Designing a minibinder against EsxG

A protein surface built from helices and rich in alanine poses a chemical problem: it offers a binder many small methyl groups, with larger nonpolar, polar and charged side chains scattered among them. Here that surface belongs to the ESAT-6-like protein EsxG from Mycobacterium tuberculosis, and its partner is a 64-residue helical minibinder.

Target sequence: SLLDAHIPQLVASQSAFAAKAGLMRHTIGQAEQAAMSAQAFHQGESSAAFQAAHARFVAAAAKVNTLLDVAQANLGEAAGTYVAADAAAASTYTGF

Starting binder: DDEKDKGLSPERKAKQRALRRNQAYLRGERIAAIDEMMSIMEAVGGVDDDIAIAKFKKLKRLAQ

In silico complex, binder last:
């Protein structure tokens, strides 16, 4: 989304992202469970190739969760930065 | 109005642009990871599981 927001809009963006991230984490868990129950993983050989594919699948799911964590942290840091910057600007304005 | 809040912080504008770029980058990385999950599932099974496919499609839509 656009980030030329006043502080309330940035906080609203952070909250909206947190809600979406929660839905994504829940959906990742459902997708993993469905995939592990799907015959594709149960019909595979106990081979090095199948074990590597399974490890890659789990790693990719973990990567999505990590990327959500980073995105949420970056939004929270930005919100804090804007609050501090606005306080400094208000302090400069006390000369009115 | 609001000479000092509105247009006088090129540094704030630059930080906003950097945040937007970073968020877009992270979104692309999430989409790529979801595509990899789907690709791995397709490669090992070749069997469509309606429930699993629906969850991957929902996940990709949420990642947009």

Every structure and binding outcome here is a computed prediction, with nothing measured. Each trial makes substitutions in the reference, meaning the best binder so far, and is compared with it.

Trial 1. Is the combination of K4D, D5L and Q16M neutral as far as binding goes?

Prediction: No, it is beneficial. In the binder's second helix, Q16 lies against target D4 and Y82 and hydrogen bonds to the tyrosine. M16 instead meets target A78 and T81, whose methyl groups may suit its nonpolar chain, and the binder shifts. Positions 4 and 5, in the first helix, make no steady contact before or after. No substitution can be credited alone, and all three enter the reference.

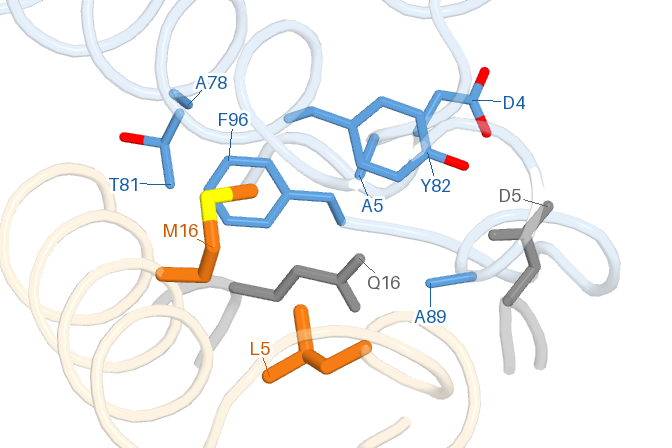
Q16M and D5L near target D4, A78, T81 and Y82, with old side chains gray, new ones orange and target residues blue. Throughout, dashed lines are the polar contacts of just the one model drawn; the description keeps to bonds found in a majority of the models.

Trial 2. What happens to binding with F56L and L59H?

Prediction: It likely goes down. In the binder's third helix, F56 rests on target A31 and F57, whereas L56 reaches only target T27. L59 covers target M24, T27 and I28; H59 trades the isoleucine for target L23 and hydrogen bonds to the threonine. Burying a polar ring may cost more than that bond returns, though either substitution could be responsible. Neither is kept.

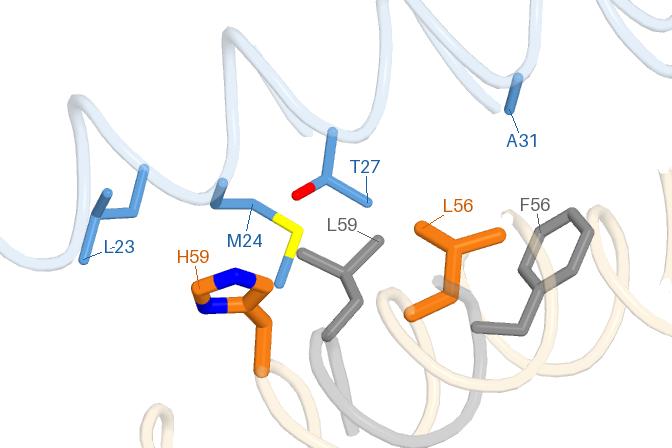
L59H and F56L near target L23, M24, T27 and A31, with the old binder laid onto the new pose.

Trial 3. Could R12E strengthen the binder's hold on the target?

Prediction: No, binding likely stays level. Early in the second helix, R12 lies along target T81, A84 and A85, while E12 only grazes the last of these. Since even a charge reversal is tolerated, those contacts probably contribute little. The reference keeps R12.

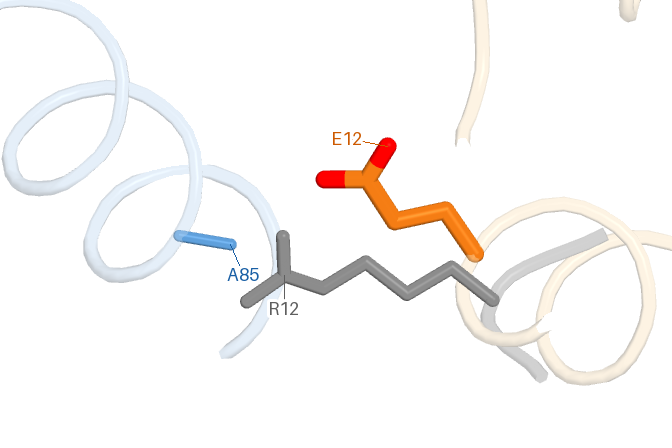
R12E near target A85, with the old binder laid onto the new pose.

Trial 4. For binding to the target, is R20L an upgrade or a downgrade?

Prediction: A slight upgrade. Neither arginine nor leucine at this second-helix position holds a steady target contact in this comparison, so the contacts do not explain the gain. R20L joins the reference.

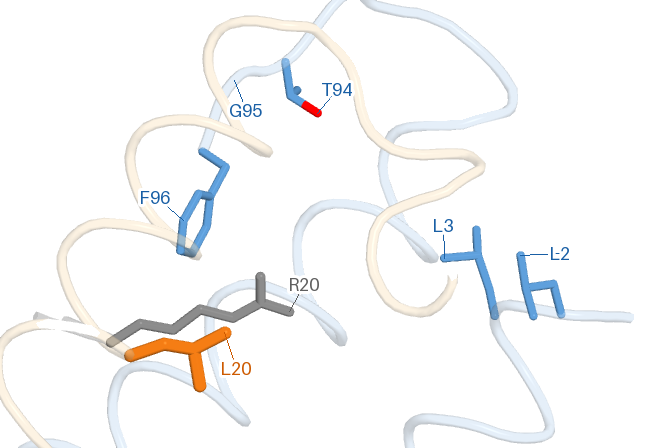
R20L with target L2, L3, T94, G95 and F96.

Trial 5. Are N22H and F56L together bad news for binding?

Prediction: No, they are good news. In the second helix, N22 only brushes target N74, while H22 hydrogen bonds to it, perhaps helped by its longer reach. This time L56 preserves the phenylalanine's contacts with target A31 and F57. The binder shifts, and its E36 gains a salt bridge to target R56. The credit cannot be divided, but the result casts suspicion on L59H in trial 2. Both N22H and F56L are carried forward.

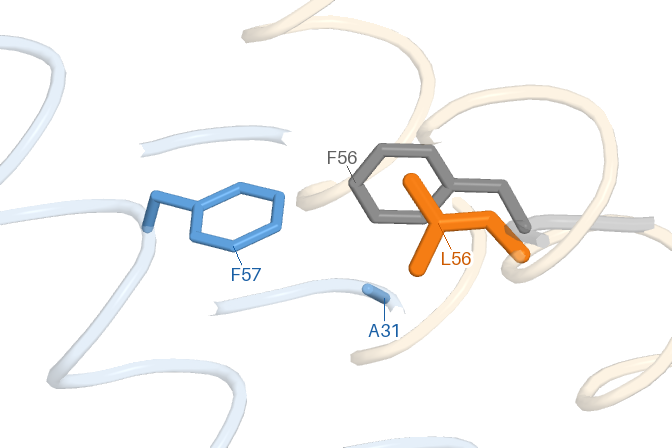
F56L beside target A31 and F57.

Trial 6. Do L19P and R30M make a stronger binder than the reference, or a weaker one?

Prediction: A weaker one. Both sit in the second helix. L19 touches target N74, E77 and A78; P19 keeps the alanine contact and makes a backbone hydrogen bond to the asparagine. R30 spans target F17, V64, L67 and L68, while M30 retains only the leucines. Proline lacks the amide hydrogen that a helix uses, so it may distort this segment, and the pose does shift. Both substitutions are dropped.

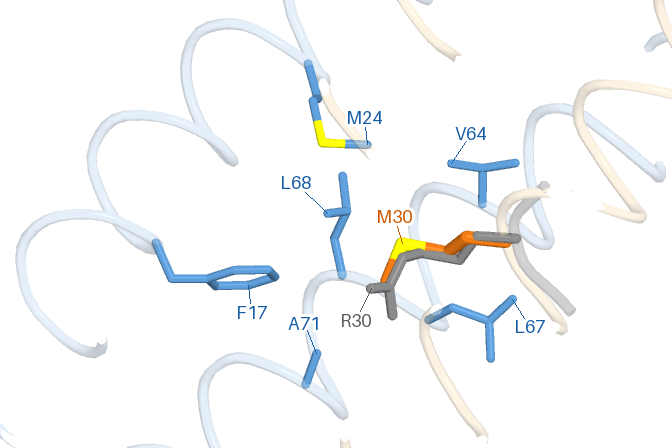
R30M among target F17, V64, L67 and L68.

Trial 7. Is pairing L19F with R30M a neutral change?

Prediction: Yes, about neutral. F19 lies against target N74, L75, A78 and Y93, giving up the leucine's contact with target E77. M30 again lacks the arginine's contact with target F17, but meets target V64, L67, L68 and F96. Because this variant differs from the previous one only at position 19, proline is the likely culprit there. The reference is unchanged.

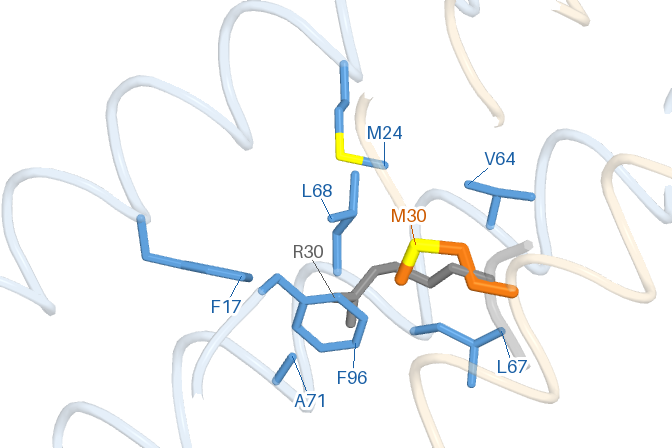
R30M among target F17, V64, L67, L68 and F96.

Trial 8. What happens to binding in the M16L variant?

Prediction: It likely stays put. In the current reference, M16 nestles among target I7, A78, T81 and Y82, and L16 touches the same residues. This patch appears to accept either nonpolar shape. M16 stays.

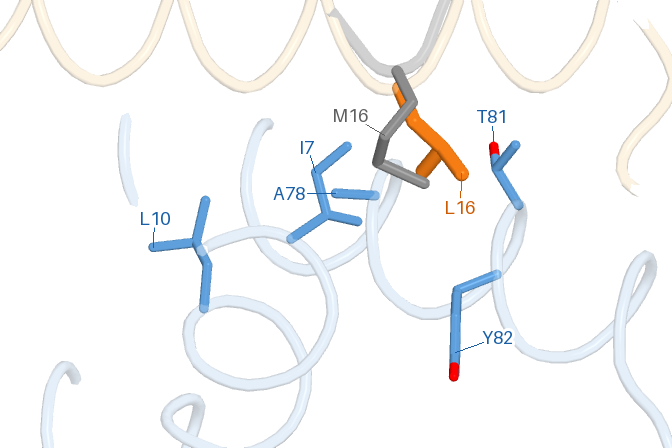
M16L among target I7, A78, T81 and Y82.

Trial 9. Could L19N boost binding?

Prediction: No, it likely stays level. The leucine's packing against target N74, E77 and A78 gives way to a hydrogen bond with target N74 and contact with target Y93. These partly polar surroundings may let one kind of interaction replace another. The reference keeps L19.

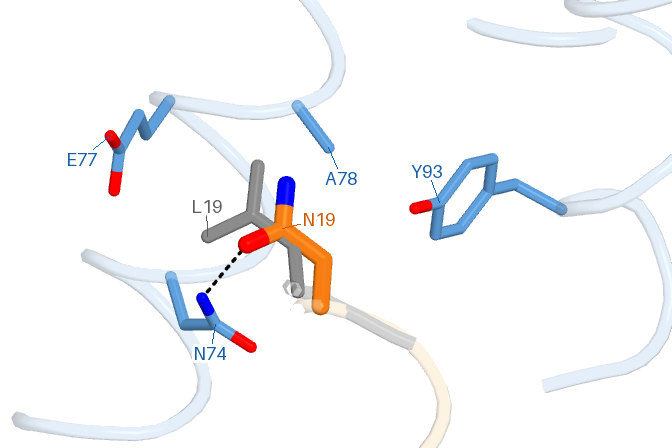
L19N near target N74, E77, A78 and Y93.

Trial 10. Is the variant with Q23L and I51F an upgrade or a downgrade?

Prediction: A downgrade. In the second helix, Q23 sits against target A71, N74 and L75 and hydrogen bonds to the alanine's backbone. L23 keeps those neighbors and adds target F96, but its side chain cannot form the bond. In the third helix, F51 touches target A34 as I51 does, while binder A52 loses that contact. The missing bond or the bulkier ring could explain the decline, and neither substitution is kept.

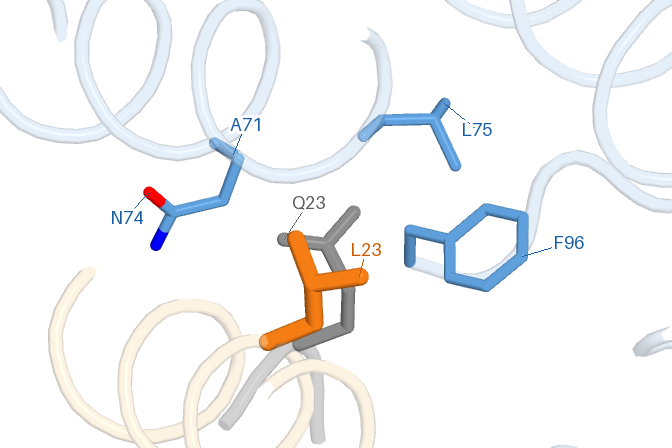
Q23L near target A71, N74, L75 and F96.

Trial 11. Is A33V bad news for binding?

Prediction: No, neither good nor bad. In the second helix, A33 just skims target A60, K63 and V64, and the larger valine settles against them. Binder M16 meanwhile loses contact with target A78 and T81, which may offset any gain. A33 stays.

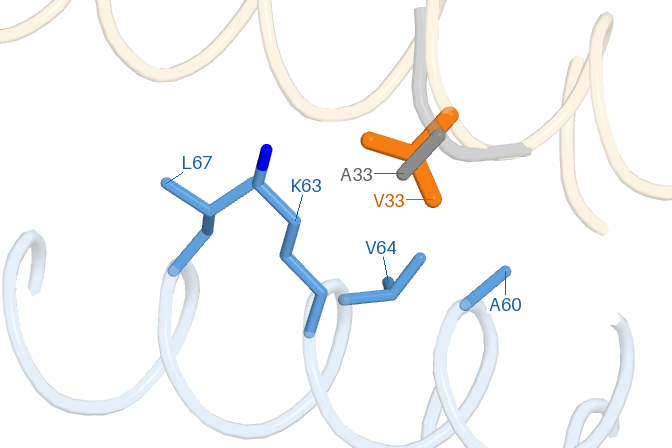
A33V facing target A60, K63, V64 and L67.

Trial 12. Which better describes the variant with L19N, R21N and M37I: a stronger binder or a weaker one?

Prediction: A far weaker one. All three lie in the second helix, and the variant cannot be placed reliably on the target, so its contacts are unknown. L19N alone is tolerated and R21 has no steady target contact, which points toward M37I without proving it. M37 fits against target F57, A60 and A61, where isoleucine, shorter and branched near the backbone, may fit poorly. The reference stands.

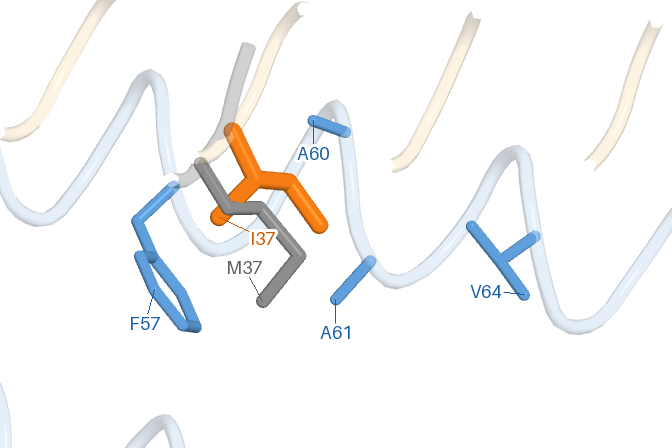
M37I with target F57, A60, A61 and V64.

Trial 13. Is I40D neutral as far as binding goes?

Prediction: No, it is slightly detrimental. Late in the second helix, I40 covers target A53, R56 and F57. D40 loses the alanine but forms a salt bridge to the arginine and a hydrogen bond to the phenylalanine's backbone. Binder E36 loses its own bridge to that arginine, so the new bonds may not repay the cost of taking a charge out of water. I40 is retained.

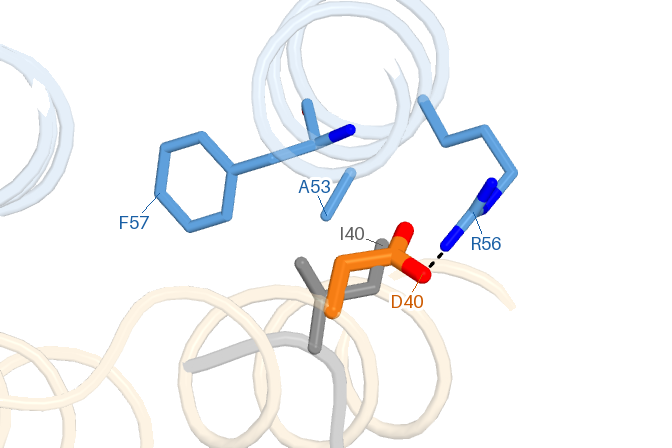
I40D beside target A53, R56 and F57.

Trial 14. What happens to binding with R12E, A18E and H22K?

Prediction: It likely stays put. Along the second helix, E12 touches target T81 as R12 does, and position 18 has no steady contact either way. K22 leans on target N74 without the histidine's hydrogen bond, suggesting that this bond is dispensable here. None is carried forward.

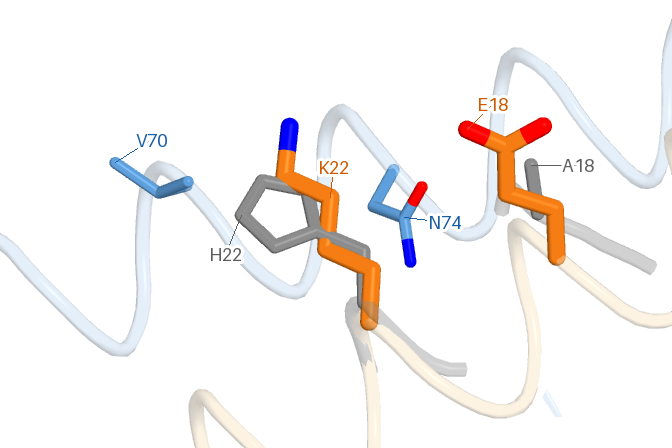
H22K and A18E with target V70 and N74.

Trial 15. Could D1T, I40Q and L62I together boost binding?

Prediction: No, binding likely stays level. At the binder's tip, D1 has no steady contact and T1 merely grazes target L3. Q40 preserves the isoleucine's contacts with target A53, R56 and F57, so an uncharged polar chain seems acceptable there. In the third helix, I62 meets target L23 and M24 just as L62 does. The reference is unchanged.

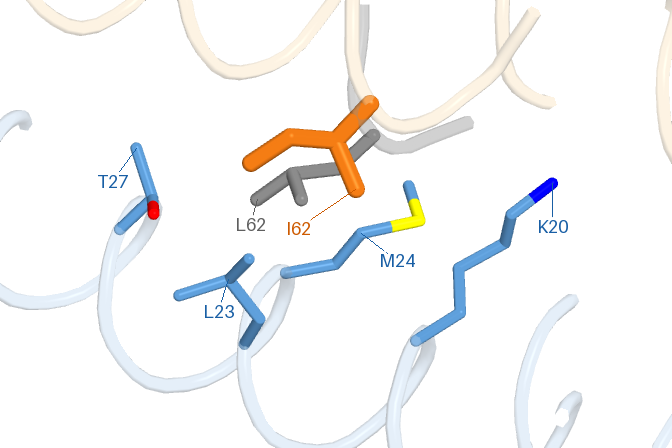
L62I near target K20, L23, M24 and T27.

The best design overall comes from trial 5. It carries K4D, D5L, Q16M, R20L, N22H and F56L, and is predicted to bind far better than the start, with a confidently modeled interface.

Final binder: DDEDLKGLSPERKAKMRALLRHQAYLRGERIAAIDEMMSIMEAVGGVDDDIAIAKLKKLKRLAQ

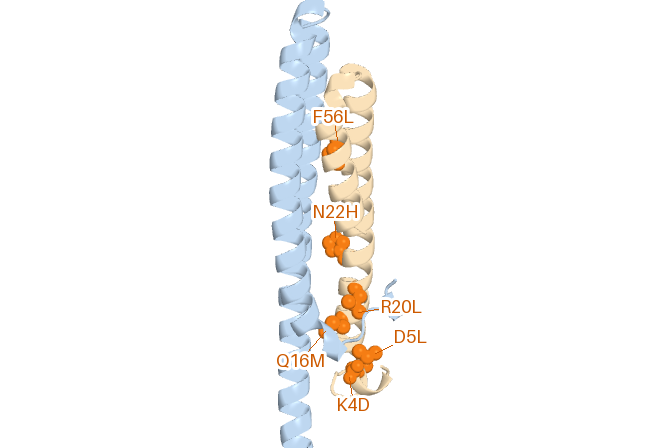
The final complex, with the target pale blue, the binder pale orange and side chains that differ from the start as orange spheres.

What does EsxG want from a binder? The predictions favor a long, largely nonpolar face on the second and third helices. Binder M37, I40, M41 and L56 gather around target F57, while binder L59 and L62 cover the region around target M24. Methionine is the safest choice at binder position 37 and leucine at 59, although both inferences rest on combined substitutions. Position 16 suits methionine or leucine, and position 40 isoleucine or glutamine. Among the polar contacts, binder Q23's hydrogen bond to the target backbone looks worth preserving, and binder K15, E29 and E36 form modeled salt bridges with target E77, K63 and R56, respectively.

The predictions leave room for variation at binder positions 12, 19, 22 and 33. They disfavor proline at 19 and, mildly, aspartate at 40, and they advise caution with isoleucine at 37, histidine at 59, and leucine at 23 paired with phenylalanine at 51.